# Designing a nanobody against a 3-hydroxyacyl-ACP dehydratase

The target is a betaproteobacterial 3-hydroxyacyl-(acyl-carrier-protein) dehydratase: MIHETSVTVAADHPAFAGHFPGRPILPGVVLLGWAAKALGDVLGRTVPPCDIASAKFLRPVAPGTRLVIRLTQQPSGAWRFDIVDGSDAVATGSLKVPAA

The starting binder is a nanobody: QVQLQESGGGLVQAGGSLRLSCAASGNTSRLSVYGWYRQAPGKERELVASILLGVLRLYADSVKGRFTISRDNAKNTVYLQMNSLKPEDTAVYYCAAATLASVDGGGVGEDDYQYWGQGTQVTVSS

Co-folded model of the target and the binder:
């Protein structure tokens, strides 16, 4: 089952200050944070610190972009995330969640 | 404006354990990423572990299952618990920190960290 949620990147997001003047680009750490929060919403709980099994950042993200975060549980129990801007893949990876 | 102070290094026998601490002081409220790096004699400095946003942990393959990074937000302190130590773990261990604005979307590389501690020596004897 695929779980989806959307996030619009606020044009005034504080991570754009200094990153980079004239070329605002959302840091990948912010994307990972949104994936972790989305996973917490799917699980109905605050997610304990979890391990990043993999992460790839494929495209830069500008202010105002609407992103869709897709979560799929793999047979291993790990959670694959795919973050997209329309048809363009932005980030992909996998999170391992400790047992509750 | 930010100072990082490592402690907890020392001499330990192979198979033993150590816990490193990194106390952050100064203007720390915007720090979102902490990492532990190490540098062995004759080698380049390498990432050991990082903790992002207090909730996501990343480990070098060589330490997975043996080392655990954690953060105590109330104390502004990051820990590295090192178990099952090997002589190959002998190095100077550095704490590093960055804000969200300084971290590139391509990962958290050494050049992305704005603040570094002085290092603490860990020596693992056979």

The target site includes a helical surface (Val29, Val30, Leu32, Gly33, Ala36), a strand (Cys50 to Ile52), and nearby residues such as Ala15, His19, Pro27 and Phe57. The binder approaches it mainly through its CDR2 and CDR3 loops. Numbering is sequential along each chain and follows no antibody scheme.

All structures and outcomes here come from prediction, with no affinity measured. Each mutant is built on and compared with the current lead, initially the starting binder.

## Mutant 1

Problem: In CDR2, Leu53 rests against target Val29. Does L53F do anything to predicted binding?

Solution: Yes, it strengthens it, and this mutant becomes the lead. Phe53 also reaches target Gly33, whose missing side chain probably leaves room for a ring. Binder Asp104 gains hydrogen bonds to target His19 and Gly28, while binder Val33 loses contact.

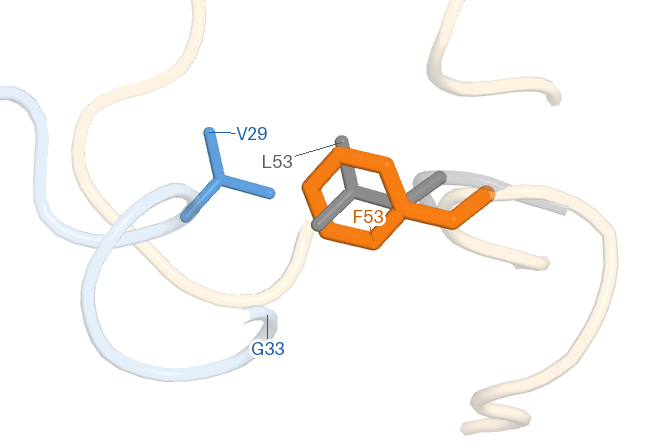
L53F with the old side chain in gray, the new one in orange, and target Val29 and Gly33 in blue. Throughout, dashed lines are the polar contacts of just the one model drawn; the text counts only contacts that most of the models share.

## Mutant 2

Problem: In CDR2, Leu56 nestles among target Leu32, Ala36, Ile52 and Leu95, Leu58 touches target Ile52, and Tyr59 touches target Asp51. Do L56E, L58F and Y59K together improve or worsen predicted binding?

Solution: They worsen it greatly, leaving no reliable bound structure. Burying glutamate in a hydrophobic pocket is a plausible cause, though the other mutations may contribute.

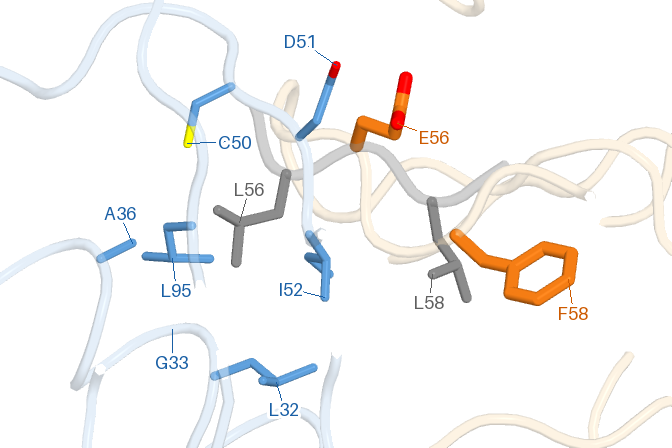
L56E and L58F overlaid on the lead's pose, near target Leu32, Ala36 and Ile52.

## Mutant 3

Problem: Leu56 fills its pocket, Tyr59 meets target Asp51, and CDR3's Ala101 grazes target Ala15, His19 and Pro27. Is L56I with Y59M and A101P predicted to be beneficial, detrimental or neutral?

Solution: Strongly detrimental, with no dependable placement of the binder. Isoleucine branches closer to the backbone than leucine and may fit poorly, or proline may distort CDR3.

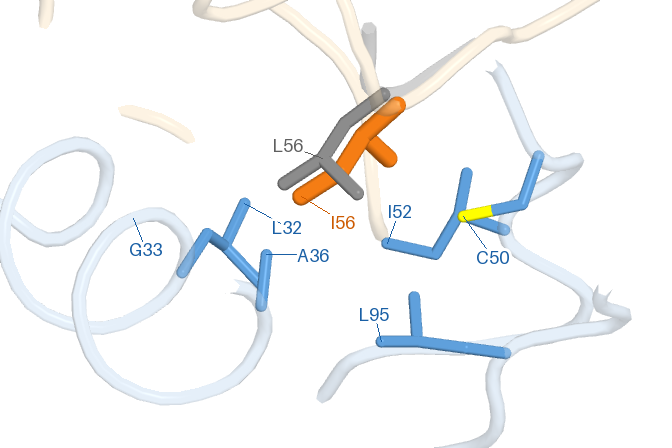
L56I beside target Leu32, Ala36, Ile52 and Leu95.

## Mutant 4

Problem: In CDR3, Val103 touches target Val29, and Asp104 hydrogen-bonds to target His19 and the Gly28 backbone. Does the V103I, D104R mutant enhance predicted binding?

Solution: No, it is essentially unaltered, and the lead stays. Arg104 loses aspartate's bonds, and binder Leu58 and Leu100 lose some packing. New backbone bonds may compensate: binder Ile103, Gly105 and Gly106 reach target His19, Gly28 and Val29, respectively.

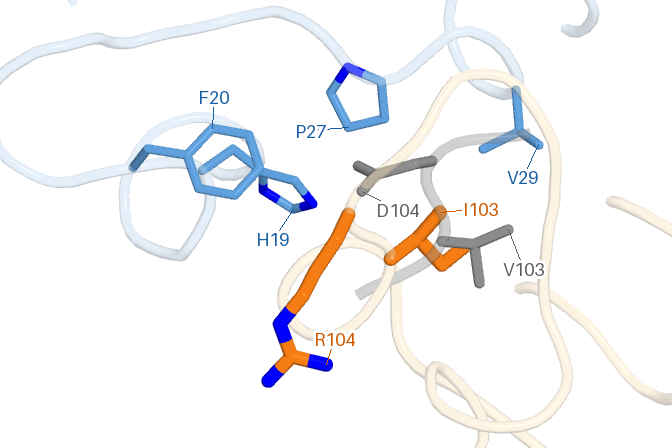
D104R and V103I near target His19, Phe20 and Val29, with the earlier binder overlaid on the new pose.

## Mutant 5

Problem: Phe53 covers target Val29 and Gly33. Arg57 pairs its backbone with target Cys50 and Ile52 and forms a salt bridge with target Asp51. Are F53K and R57E likely to hurt the interaction?

Solution: Yes, the prediction is far worse and yields no convincing complex. Glutamate would face the like-charged Asp51, and lysine would put charge on a nonpolar patch. Either could be responsible.

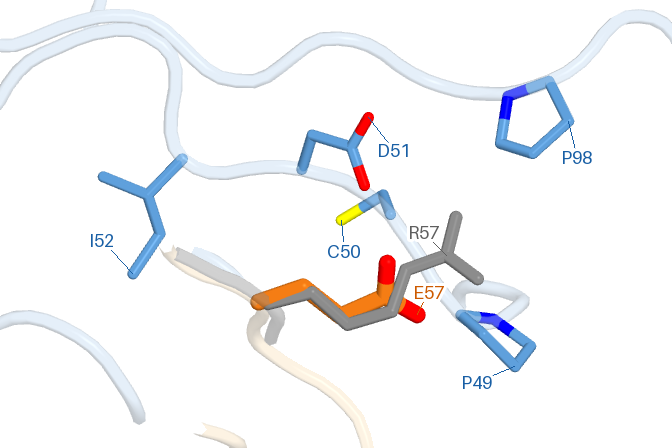
R57E overlaid on the lead's pose, beside target Pro49, Cys50, Asp51 and Ile52.

## Mutant 6

Problem: CDR2's Gly54 only brushes target Pro49. Is G54L likely to strengthen binding?

Solution: No, it is predicted to weaken it sharply, and the docking becomes unreliable. Contacts do not explain this. The loop may need a backbone shape that glycine adopts more easily than leucine.

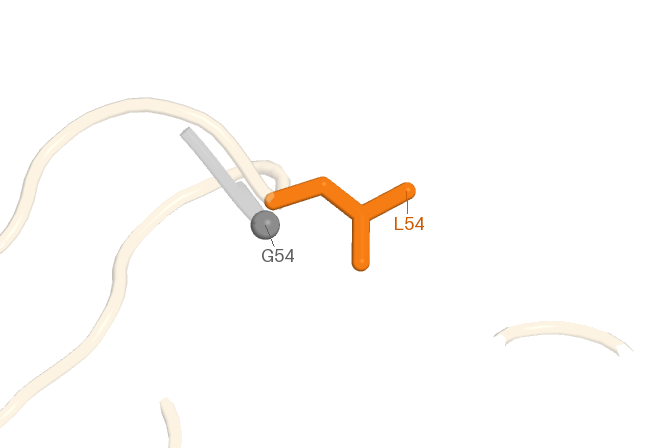
G54L, with no target residue near enough to draw.

## Mutant 7

Problem: Ala101 lightly touches target Ala15, His19 and Pro27, and Gly106 skims target Leu32 and Phe57. Do A101S and G106Q do anything to predicted binding?

Solution: Yes, they strengthen it, and both are kept. Ser101 sits against target Ala15 and hydrogen-bonds to the Ala17 backbone, while Gln106 makes only glancing contacts. Serine's small polar side chain may suit this loop, but its effect is not isolated.

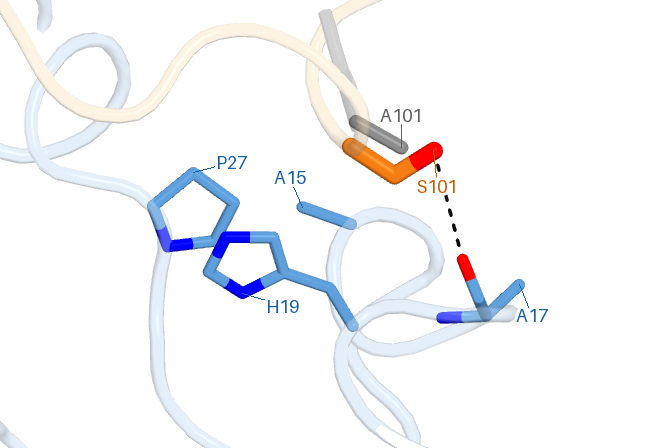
A101S among target Ala15, Ala17, His19 and Pro27.

## Mutant 8

Problem: Binder Leu52 touches target Val29, Val55 pairs its backbone with target Cys50, and Gly107 has no steady contact. Do L52Y, V55I and G107E improve or worsen predicted binding?

Solution: They improve it, and all three join the lead. Tyr52 extends to target Leu32 and Ile52, Ile55 keeps the pairing, and Glu107 lies against target Phe57. Binder Val103 and Gln106 gain backbone bonds. These gains apparently outweigh Ser101's lost contacts and Leu56's separation from target Leu95.

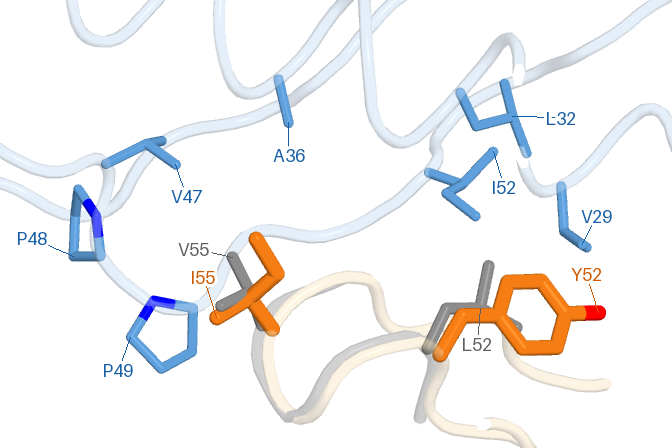
V55I and L52Y near target Val29, Leu32, Pro49 and Ile52.

## Mutant 9

Problem: Phe53 lies over target Val29 and Gly33, and Ser101 now only grazes target Pro14, Ala15 and His19. Choose a predicted label for F53T with S101N: beneficial, detrimental or neutral.

Solution: Detrimental. Asn101's backbone bonds to target His19, but Thr53 makes no lasting contact and binder Leu100 leaves target Ala15. Threonine is probably too short to replace the ring.

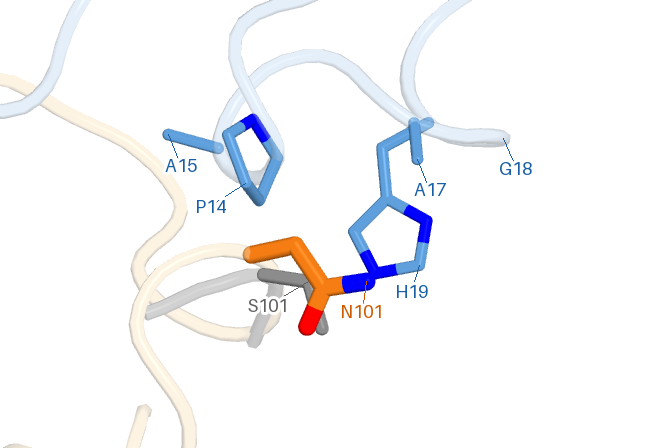
S101N beside target Pro14, Ala15, Ala17 and His19.

## Mutant 10

Problem: Leu56 contacts target Leu32, Ala36 and Ile52, and Gly105 brushes target Pro27 and Gly28. Does the L56Y, G105D mutant enhance predicted binding?

Solution: No, it reduces it severely, and no trustworthy complex emerges. Tyrosine may overfill the pocket, or aspartate may cost CDR3 useful flexibility.

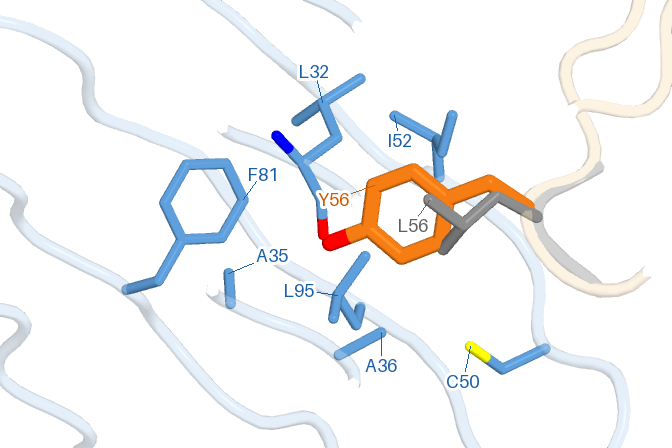
L56Y overlaid on the lead's pose, among target Leu32, Ala36, Ile52 and Leu95.

## Mutant 11

Problem: Leu56 occupies its pocket, Leu58 touches target Ile52, and CDR3's Leu100 meets target Ala15 and Val30. Are L56G, L58I and L100W likely to hurt the interaction?

Solution: Yes, the predicted damage is large, and the binder's position becomes uncertain. Glycine would leave the pocket empty, while tryptophan may crowd its neighbours.

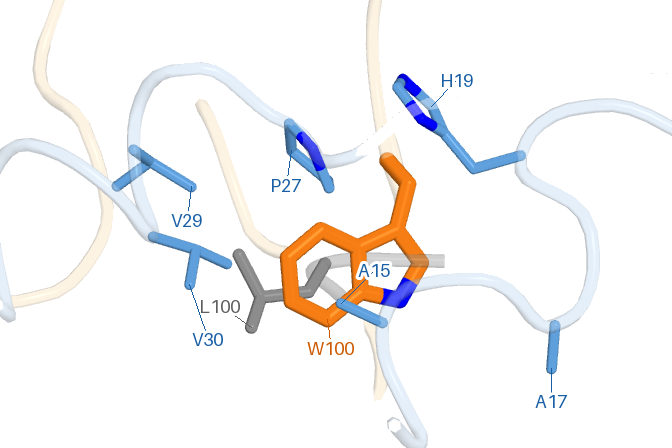
L100W near target Ala15, His19, Val29 and Val30.

## Mutant 12

Problem: Phe53 covers target Val29 and Gly33, and Leu58 leans on target Ile52. Is F53D with L58Y likely to strengthen binding?

Solution: No, the prediction is weaker. Asp53 has no steady partner, Tyr58 hardly reaches target Ile52, and binder Tyr52 shifts from that residue to target Val30. Binder Val108 picks up target Val29, but this apparently cannot offset the lost packing.

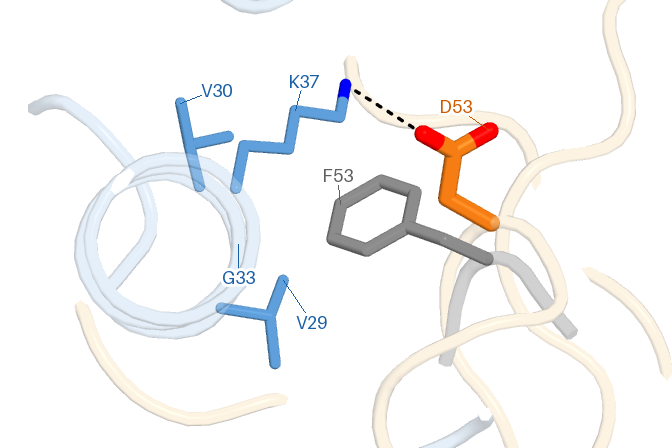
F53D near target Val29, Val30, Gly33 and Lys37.

## Mutant 13

Problem: Phe53 rests on target Val29 and Gly33. Val103 touches target Pro27 and bonds through its backbone to target His19. Do F53Y and V103I do anything to predicted binding?

Solution: Yes, they strengthen it, and both enter the lead. Tyr53 keeps the ring's packing and adds a hydrogen bond to the target Val29 backbone. Ile103 retains Pro27 but loses the His19 bond, while binder Val33, Arg57 and Ser101 gain packing. Tyrosine's hydroxyl is a plausible contributor, though neither mutation is tested alone.

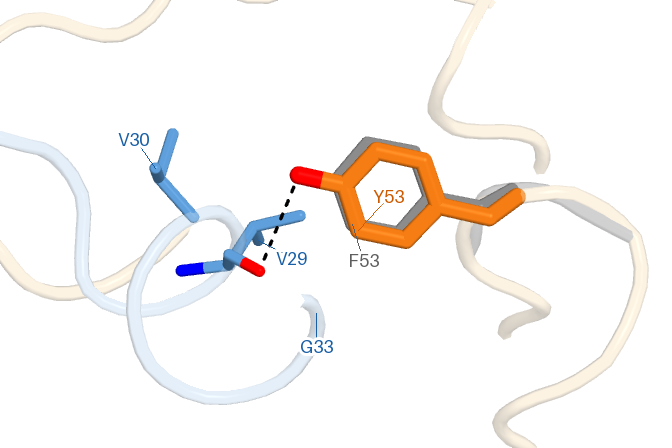
F53Y beside target Val29, Val30 and Gly33.

## Mutant 14

Problem: Tyr53 contacts target Val29 and Gly33, and Ser101 touches target Ala15 and Ala17 and bonds to His19. Gln106 lies against target Phe57 and bonds to the Gly28 and Arg59 backbones. Do Y53L, S101A and Q106G improve or worsen predicted binding?

Solution: They worsen it. Leu53 keeps only its Val29 packing, Ala101 and Gly106 keep only their backbone bonds, and binder Arg57 loses some packing. The removed side-chain contacts probably matter collectively.

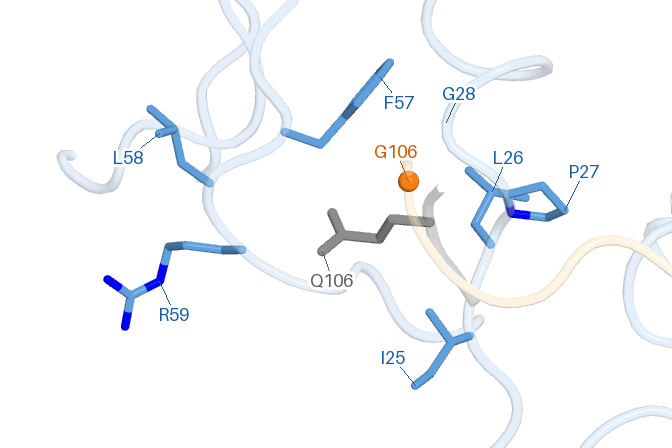
Q106G near target Gly28, Phe57 and Arg59.

## Mutant 15

Problem: Leu100 sits among target Ala15, Val29 and Val30, and Ile103 rests on target Pro27. Is L100R with I103L predicted to be beneficial, detrimental or neutral?

Solution: Highly detrimental, with no credible bound arrangement. Arginine's charge in nonpolar surroundings seems the likelier cause, though the change at 103 may also count.

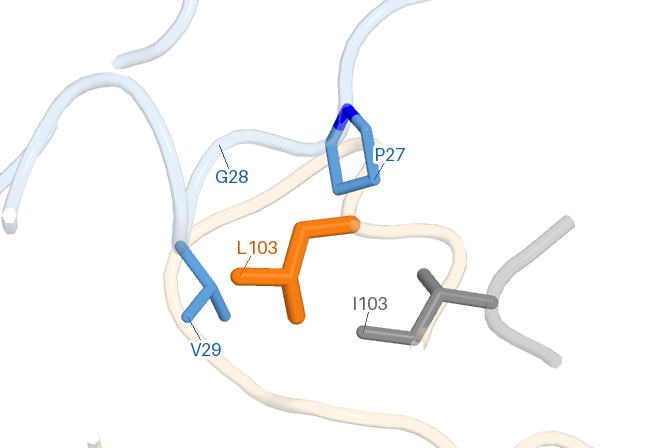
I103L overlaid on the lead's pose, beside target Pro27, Gly28 and Val29.

## Mutant 16

Problem: Tyr59 now only skims target Asp51, as Asp104 does target His19. Does the Y59F, D104N mutant enhance predicted binding?

Solution: No, it is about the same, and the lead stays. Both contacts remain marginal, suggesting that neither the hydroxyl nor the charge contributes much here.

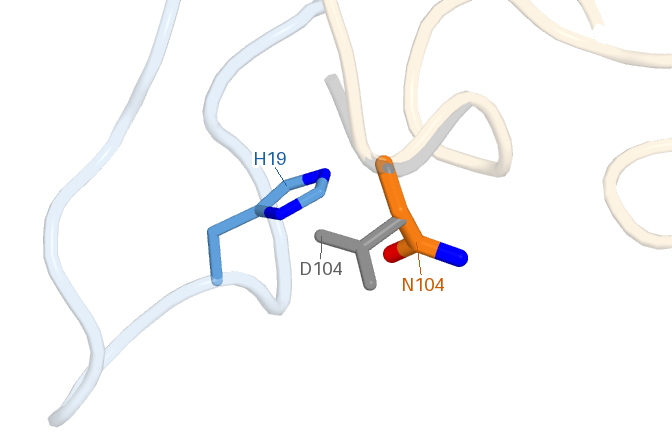
D104N beside target His19.

## Mutant 17

Problem: Leu56 fills its pocket, Arg57 runs along the target strand and pairs with Asp51, and Leu100 meets target Ala15, Val29 and Val30. Are L56W, R57F and L100M likely to hurt the interaction?

Solution: Yes, predicted binding falls steeply, and the complex cannot be modelled reliably. Tryptophan is probably too bulky, and phenylalanine cannot form the salt bridge. Methionine's share is unknown.

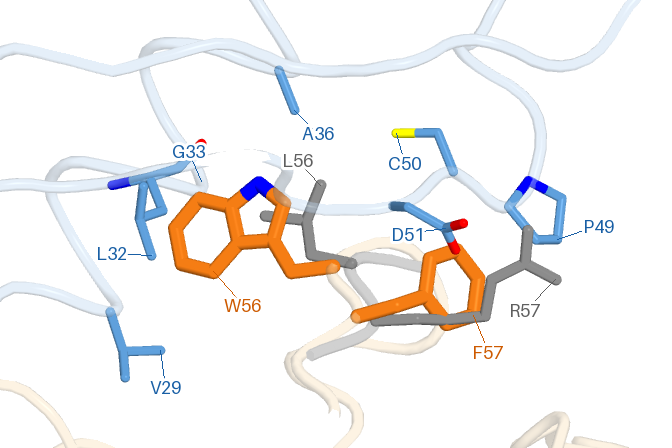
L56W and R57F overlaid on the lead's pose, near target Leu32, Ala36 and Asp51.

## What the predictions favor

The best design is mutant 13, which carries L52Y, L53Y, V55I, A101S, V103I, G106Q and G107E. Its interface is confidently modelled, and its predicted binding is far better than the starting binder's.

Final sequence: QVQLQESGGGLVQAGGSLRLSCAASGNTSRLSVYGWYRQAPGKERELVASIYYGILRLYADSVKGRFTISRDNAKNTVYLQMNSLKPEDTAVYYCAAATLSSIDGQEVGEDDYQYWGQGTQVTVSS

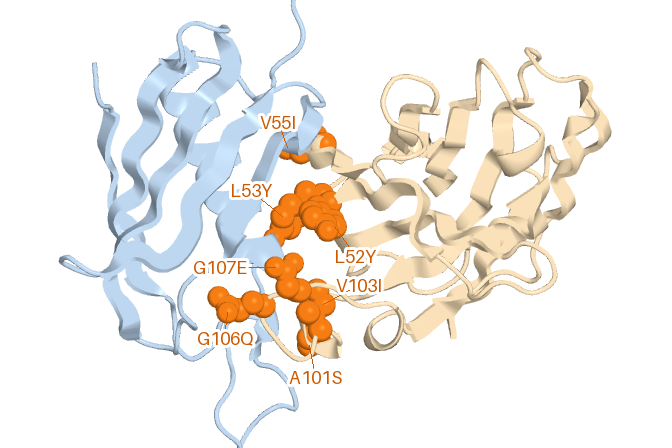
The final complex, with the target pale blue, the binder pale orange, and side chains that differ from the start as orange spheres.

In CDR2, the predictions favor aromatic side chains at 52 and 53 over the target's Val29 helix, with Tyr53 adding a hydrogen bond. They favor glycine at 54, backbone pairing from 55 and 57 to the target strand, leucine in the pocket at 56, and Arg57 opposite target Asp51.

In CDR3, they favor nonpolar Leu100 and Ile103, a small polar Ser101, and Gln106 and Glu107 against target Phe57. Positions 59 and 104 tolerate conservative changes.

They disfavor leucine at 54 and short polar or charged residues at 53. Every mutant replacing Leu56, Arg57 or Leu100 is predicted to be far worse. Each also carries other mutations, so keeping these residues is prudent, although their individual importance remains an inference.